The starting design is a 92-residue helical minibinder modelled against the Microcin J25-processing protein McjB C-terminal domain-containing protein from Eubacteriales. All structures and outcomes here come from computation, not from experiment.

Target: MTLLKLLEKFNELEWKSKKEFIKAYIYTGFFRAYILFIPFRKLAKRMGKVKCESPEEVDKDTYFEAERIGSIVSKASKYTFWKSLCLVQALTAQKLLRDKNISTTIYLGVLKDKKNNIIAHAWTRCGKYFVTGGENNEVFTVVAKFSN

Starting design: MLEKIFEIFKKNAKNQEKLVELIKKAEESDDDDKEDAFYEILEEALSEAVKGNPDVFIEVLNFLLDSIDGDEEVEELLEFFVLYLFKYKAKQ

Computed backbone of the complex, before any changes:
């Protein structure tokens, strides 16, 4: 992936989305560092109230913003110099939507495969829409949720 | 229940002397005013167990999932272990 391709994709975005793309890029780096270096209890407190869920009914404008933010987070995560794991993407989407006063829920889930390995996944919900990590999330057992 | 988790850690750790010391520190920090310190010590103890055998993740998570019965302590420990798994994967 080259700097030229990153700049090309950035230039294709409308001005409003360019701002969010820059924020997403920075936030993915910030949250990756946060996961690596900050104590788990501070990370959990940042994600919001434990065992709480954000509203399932949101208006049409909120769904449009959530979908736009989810797309931006996905695009920005492809072009970072660091790995943007599902928890990093979930935290980034939560932060961008919180900046717009839109409440979300982050879920942590586990899946035990046929070889008795444990797979962890994180996803973010706004209304009934899964902003990040929604593909095949139904196969995971939810073990924690946080709402801001 | 912490006793069982620590037994699982001991079974898998390479450096037994360090792990026993960390477990002792964790037990001394097991009160409400020291919860942040407790989980920092627990994270260090888990790291030692994982160095010895990464299968410790499977044993601990299976134990916690089997022990979940509305117990808030079990749910908080399960949250800790899943978040640690994300940290571990981020380092890979």
């Amino acid at each position: 992936m080259t700097l030229l391709k990153l700049l090309e994709k950035f230039n294709e975005l409308e001005w409003k989305s360019k701002k969010e793309f820059i924020k997403a890029y920075i936030y993915t780096g910030f949250f990756r560092a946060y996961i690596l270096f900050i104590p788990f209890r501070k990370l959990a407190k940042r994600m919001g109230k434990v065992k709480c869920e954000s509203p399932e009914e949101v208006d049409k404008d909120t769904y449009f913003e959530a979908e736009r933010i989810g797309s931006i987070v996905s695009k920005a995560s492809k072009y970072t110099f660091w790995k943007s794991l599902c928890l990093v993407q979930a935290l980034t989407a939560q932060k961008l939507l919180r900046d717009k006063n839109i409440s979300t829920t982050i879920y942590l889930g586990v899946l035990k495969d046929k070889k008795n390995n444990i797979i962890a996944h994180a996803w973010t919900r706004c209304g009934k829409y899964f902003v990040t990590g929604g593909e095949n999330n139904e196969v995971f057992t939810v073990v924690a949720k946080f709402s801001n | 229940m912490l006793e069982k988790i620590f037994e699982i850690f001991k079974k898998n750790a390479k450096n037994q002397e360090k792990l026993v010391e960390l477990i002792k520190k964790a037990e001394e920090s097991d009160d409400d005013d020291k919860e942040d310190a407790f989980y920092e010590i627990l994270e260090e103890a888990l790291s030692e167990a994982v160095k010895g055998n990464p299968d410790v993740f499977i044993e601990v998570l299976n134990f916690l999932l089997d022990s979940i019965d509305g117990d808030e302590e079990v749910e908080e420990l399960l949250e800790f272990f899943v978040l640690y798994l994300f940290k571990y994967k981020a380092k890979q």

Binder helix 5 makes most of the interface. Its F86 sits among target C86, L87, A120, H121 and A122, its L83 meets target F40, M47 and L108, and its K87 lies against target I35 and L36. Helix 4 reaches the target strands around V110, K112 and I118. Binder E35 and D36, on helix 3, join E76 in forming salt bridges with target R41.

Each variant is built on the parent sequence, the best design up to that point. Mutations always refer to the binder.

## Variant 1

Following Y39F/F80N/K87R/A90E, the complex is predicted to be less stable. R87 hydrogen-bonds to the backbone of target I35, L36 and I38, and E90 forms a salt bridge with target R32. However, binder positions 39, 79 and 80 all lose packing on target F40. Uncovering that aromatic ring may cost more than the new polar contacts return.

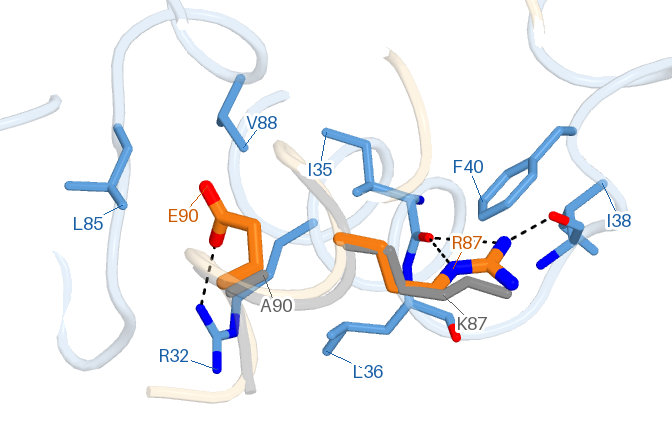
K87R and A90E near target R32, I35, L36 and I38, with old side chains gray, new ones orange and target residues blue. Here and below, any dashes link polar atoms that lie close in one sampled model; only those that persist from model to model count as bonds in the text.

## Variant 2

With L61Y/L83V/K87Q/K91N, the modelled binder holds the target much less firmly. V83 reaches target F40 and L43 but loses the leucine's contacts with M47 and L108, and N91 only grazes target L36. Y61 adds target V110, and Q87 bonds to the target backbone. Valine is plausibly too short for this hydrophobic patch.

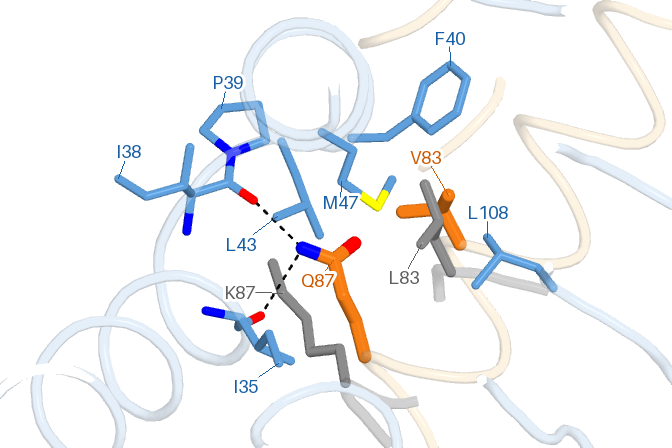
L83V and K87Q near target I35, I38, F40, L43, M47 and L108.

## Variant 3

Where E48I/V50I/E79Q/F80E is introduced, predicted affinity drops sharply. Binder positions 48 and 50 make no lasting target contact before or after. Q79 keeps target A144 but leaves F40 and F146. E80 gains a salt bridge with target R41, yet puts a charge against the F40 ring, probably a poor exchange for aromatic packing.

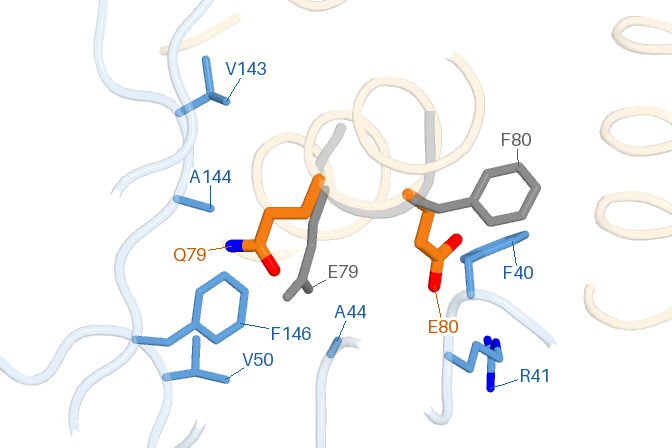
E79Q and F80E near target F40, R41, A144 and F146.

## Variant 4

I58T/N62Y/E79M/A90F is predicted to perform about like the parent sequence. F90 spreads over target R32, I35, L36, K83, L85 and V88. Y62 trades a hydrogen bond with target K112 for packing and a bond to the N116 backbone. M79 keeps the glutamate's partners, and T58 stays peripheral. The contacts do not explain why the broader interface brings no gain.

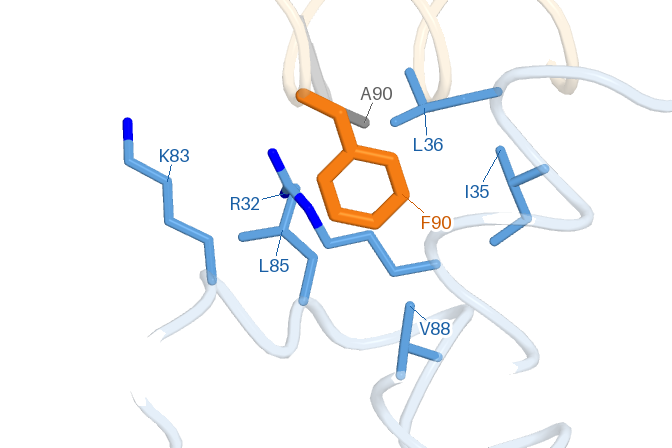
A90F near target R32, I35, L36, K83, L85 and V88.

## Variant 5

In models of the complex, E76T/L78F binds less favorably than the parent sequence. Short, neutral T76 cannot keep the salt bridge with target R41, while F78 meets only target V143, as the leucine does. The lost charge pair is the likelier cause, although the mutations are not separated.

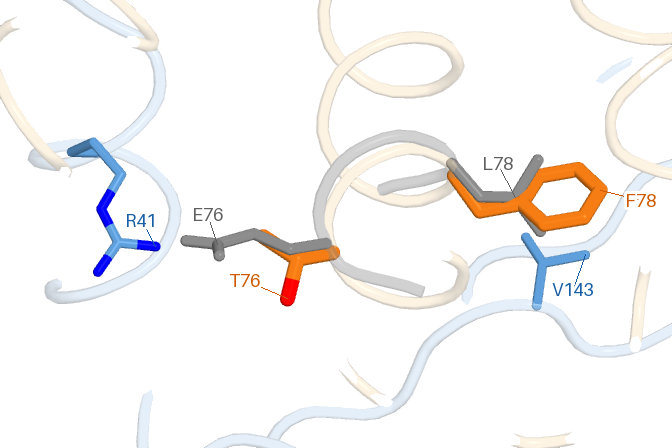
E76T and L78F near target R41 and V143.

## Variant 6

Judged against the parent sequence, Y39F/N62T makes essentially no difference to predicted binding. F39 still lies on target F40 and R41, and T62 takes over the hydrogen bond to target K112. The tyrosine hydroxyl appears dispensable, and a different small polar group can serve at binder position 62.

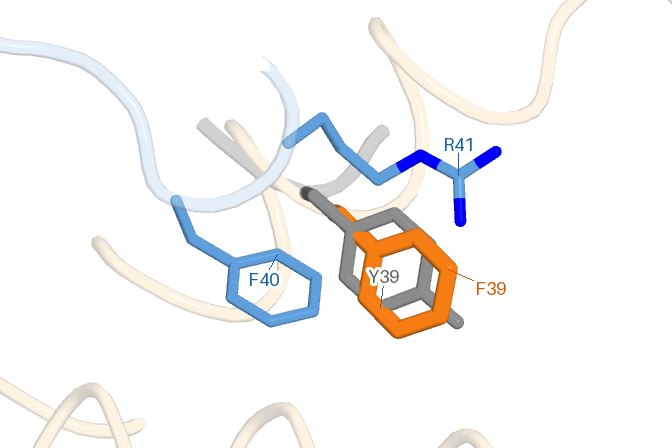
Y39F near target F40 and R41.

## Variant 7

Following I58M/L61I/E76P/L78H, the modelled complex is far less stable. M58 and I61 both rest on target I118, but H78 hardly reaches target V143. P76 removes a salt bridge with target R41, and binder E75 loses its own with target K51. Proline lacks a backbone amide hydrogen and may also distort helix 5.

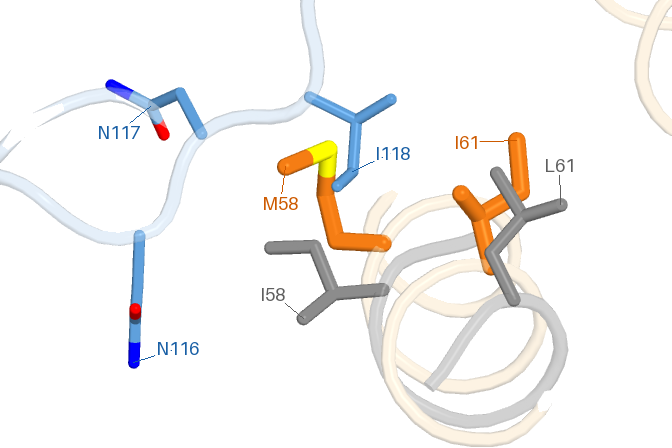
I58M and L61I near target N116, N117 and I118.

## Variant 8

With F86N/A90V, the binder is expected to hold the target much less firmly. No reliable bound arrangement emerges, so the new contacts are unknown. In the parent sequence, F86 fills a largely nonpolar pocket around target L87, A120 and A122, which a small polar asparagine would probably fill poorly.

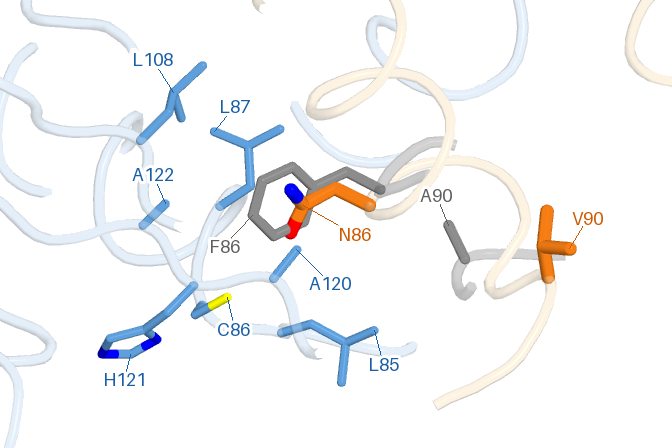
F86N and A90V near target L85, C86, L87, A120 and A122.

## Variant 9

Where E35Q/E40A/L61M/F86Q is introduced, computed affinity falls steeply. Q86 retains target L87 and A120 but loses C86, H121 and A122, again suggesting that an amide cannot replace the ring. Q35 also gives up the salt bridge with target R41, and A40 leaves target P39. M61 adds a contact with target V110.

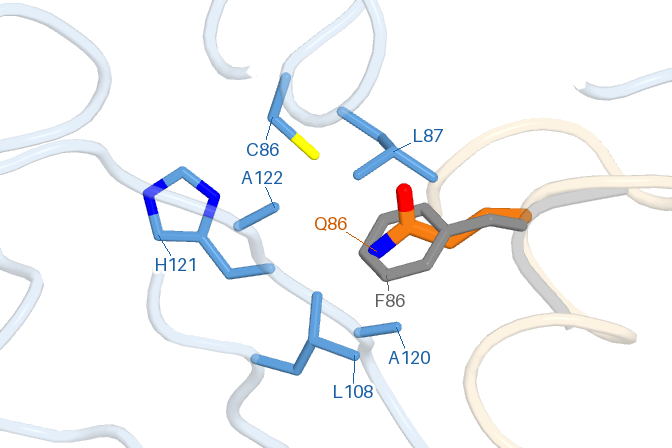
F86Q near target C86, L87, A120, H121 and A122.

## Variant 10

Y39W/E75L/V82A/K87R is predicted to underperform the parent sequence. R87 again bonds to the backbone of target I35, L36 and I38. Meanwhile, W39 leaves target F40, A82 leaves target V143, and salt bridges disappear between binder position 75 and target K51 and between binder D36 and target R41. These losses may together outweigh the arginine's bonds.

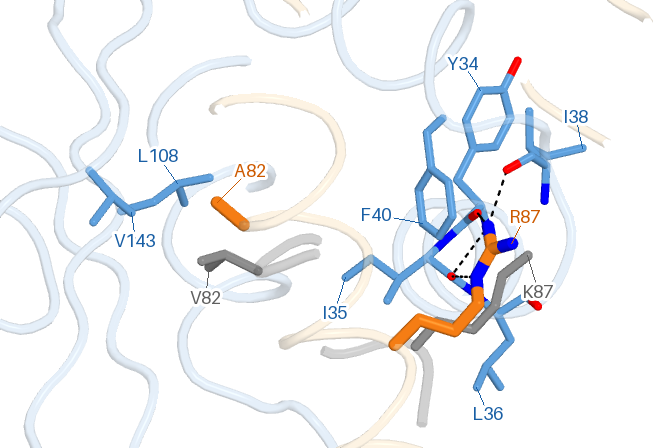
K87R and V82A near target I35, L36, I38, L108 and V143.

## Variant 11

In models of the complex, N62E/F86I binds less favorably than the parent sequence. E62 turns the hydrogen bond with target K112 into a salt bridge. I86 is nonpolar, yet like glutamine it reaches only target L87 and A120. The pocket seems to need the size and flat shape of a ring as well as hydrophobicity.

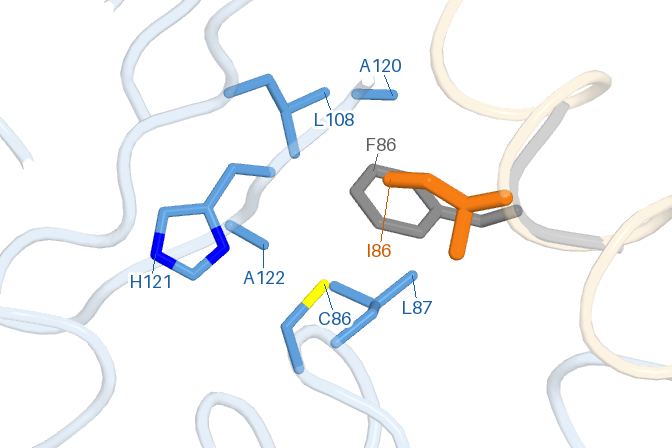
F86I near target C86, L87, A120, H121 and A122.

## Variant 12

Judged against the parent sequence, L65R/K89L/A90E/Q92W greatly diminishes predicted binding. The model finds no dependable placement, so the cause is uncertain. R65 puts a charge where leucine meets nonpolar target V110. The other mutations remodel the binder's C-terminal end, which lies near target R32, K83 and L85 in the parent sequence.

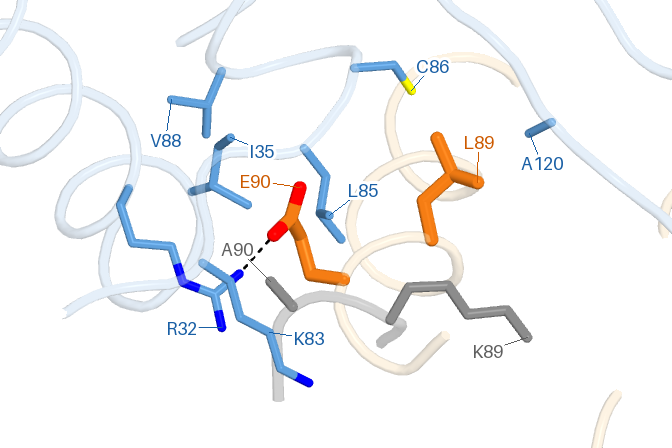
A90E and K89L near target R32, K83, L85 and A120.

## Variant 13

Following Y39M/E72G/F80Y/K87L, the complex is predicted to be much less stable, and its geometry is too uncertain to read. M39 and Y80 alter the groups covering target F40. L87 has no side-chain donor for the target backbone near I35, and G72 may loosen helix 5. Any of these could contribute.

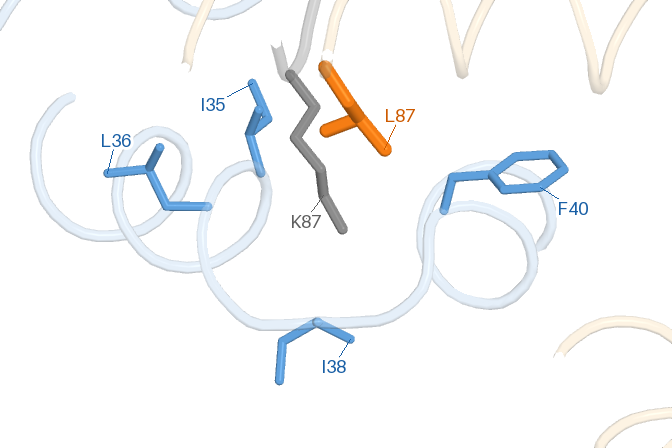
K87L near target I35, L36, I38 and F40.

## Variant 14

With E35D/D36Y/Y39E/V82Y, the modelled binder holds the target far less firmly and has no well-defined docking position. The helix 3 mutations rearrange the acidic and aromatic groups around target R41. Tyrosine may also be too bulky for the space that binder V82 occupies against target L108 and V143.

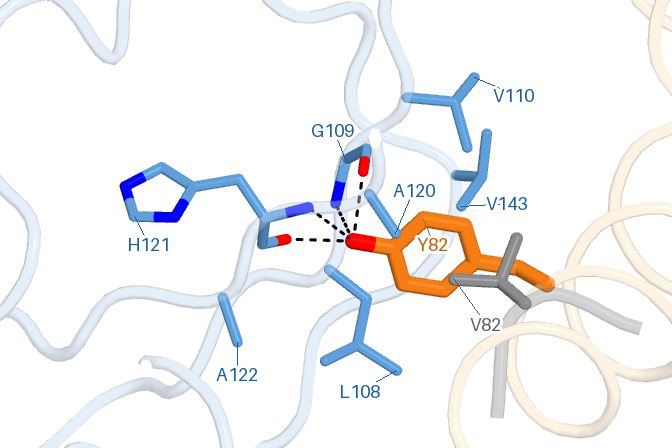
V82Y near target L108, V110, A120 and V143.

## Variant 15

Where E40Q/I58M/L85F/K91Q is introduced, predicted affinity is roughly preserved. M58 settles against target N117 and I118, while Q40 draws back from target P39. F85 and Q91 keep their contacts with target A120 and L36, respectively. These positions appear tolerant, though small effects could be cancelling.

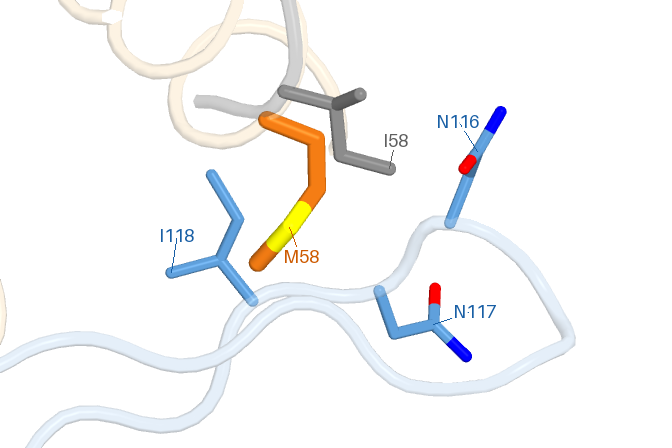
I58M near target N116, N117 and I118.

## Variant 16

Y39F/K87R is predicted to outperform the parent sequence and replaces it. R87 keeps the lysine's packing on target I35 and L36, adds F40, and hydrogen-bonds to the backbone of I35, L36 and I38. Its guanidinium group suits carbonyls left exposed where a target helix ends.

F39 makes no lasting target contact here, and Y39F with N62T is neutral, so the arginine is the probable source of the gain. Variant 1 contains both mutations, which places its deficit on the added F80N/A90E pair.

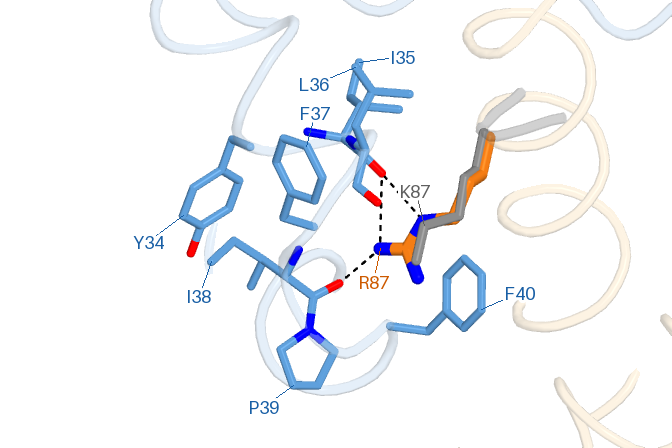
K87R near target I35, L36, I38 and F40.

## Variant 17

In models of the complex, E35Y/N62D/E79I/Y84K binds much less favorably than the new parent sequence. D62 forms a salt bridge with target K112, and I79 adds target A144 to its contact with F146. But Y35 abandons target R41, and K84 puts a charged side chain in place of a ring against target F40. These last changes are plausible liabilities.

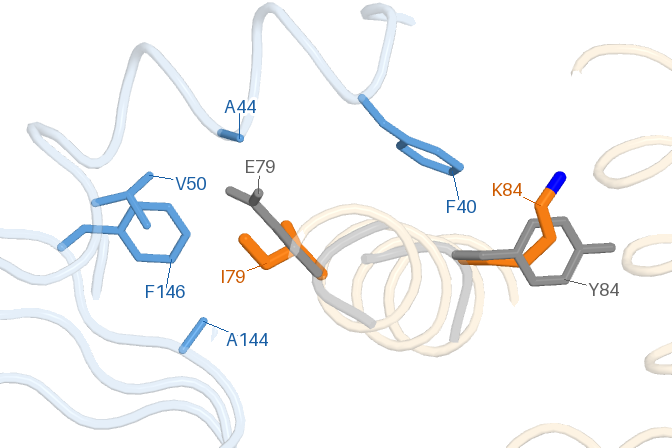
E79I and Y84K near target F40, A144 and F146.

## Variant 18

Judged against the parent sequence, D55Q/F57L/I58T/E79I improves predicted binding, and all four mutations are carried forward. Q55 reaches target N117 with a new hydrogen bond, T58 stays on target I118, and L57 sits away from the target. I79 covers target A144 and F146, a nonpolar surface that should suit isoleucine better than glutamate. E79I also occurs in variant 17, so it does not guarantee a gain.

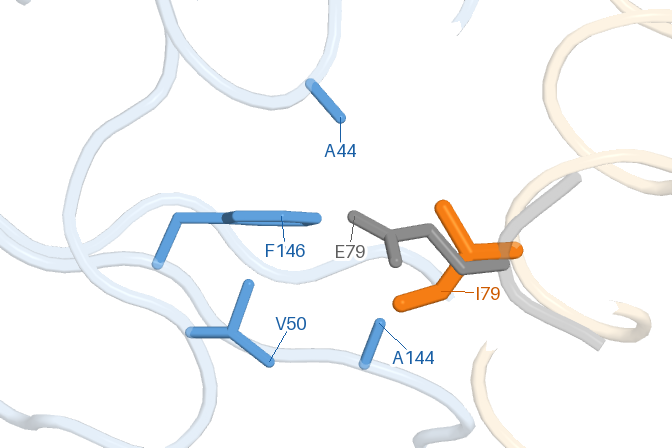
E79I near target A44, V50, A144 and F146.

## Variant 19

Following L61I/V82A/K89Q/A90Q, the complex is predicted to be more stable, and these mutations are kept. Where lysine only brushes target L85, Q89 hydrogen-bonds to the target A120 backbone. Q90 exchanges a backbone bond to target R32 for a bond to the K83 backbone, and packs on R32, L36 and L85. I61 stays on target I118, A82 recedes from target L108, and binder T58 gains bonds to the target N116 and I118 backbone.

L61I and V82A each appear in earlier variants that fare worse, so the glutamines are the likelier contributors, though neither is tested alone.

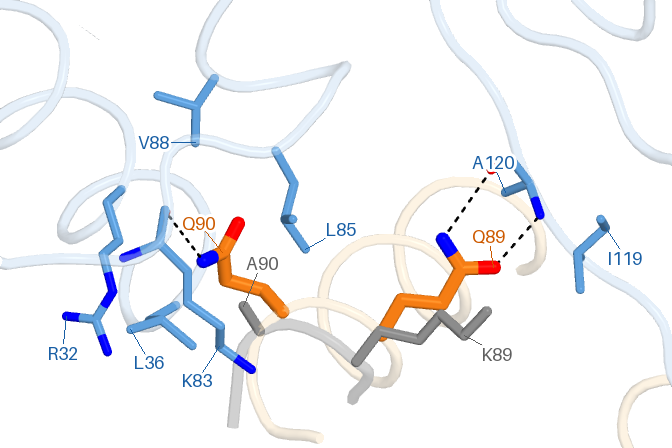
A90Q and K89Q near target R32, L36, K83, L85 and A120.

## The final design

Variant 19 is the best design overall. It has a confidently modelled interface and is predicted to bind far better than the starting design. It carries Y39F/D55Q/F57L/I58T/L61I/E79I/V82A/K87R/K89Q/A90Q.

Final sequence: MLEKIFEIFKKNAKNQEKLVELIKKAEESDDDDKEDAFFEILEEALSEAVKGNPQVLTEVINFLLDSIDGDEEVEELLIFFALYLFRYQQKQ

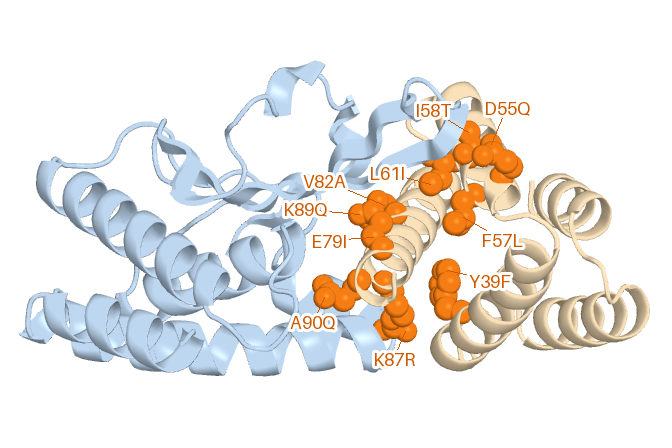
The whole final complex, with the target pale blue, the binder pale orange and side chains that differ from the start as orange spheres.

## What the target wants

The predictions favor a hydrophobic core on binder helix 5: phenylalanine at 86 in the pocket by target L87 and A122, leucine at 83 reaching target M47 and L108, and aromatic rings at 80 and 84 against target F40. Isoleucine at 79 fits target A144 and F146.

Around that core, they favor side chains that hydrogen-bond to the target backbone: arginine at binder position 87, glutamines at 89 and 90, and threonine at 58. Acids at binder positions 35, 36 and 76 pair with target R41, and one at 75 with target K51.

The predictions disfavor smaller side chains at binder positions 83 and 86, polar replacements for the rings beside target F40, bulk at 82, proline in helix 5 and loss of the acids around target R41. A new salt bridge does not rescue any variant that also gives up core packing. Because mutations always come in groups, these position-level preferences remain inferences.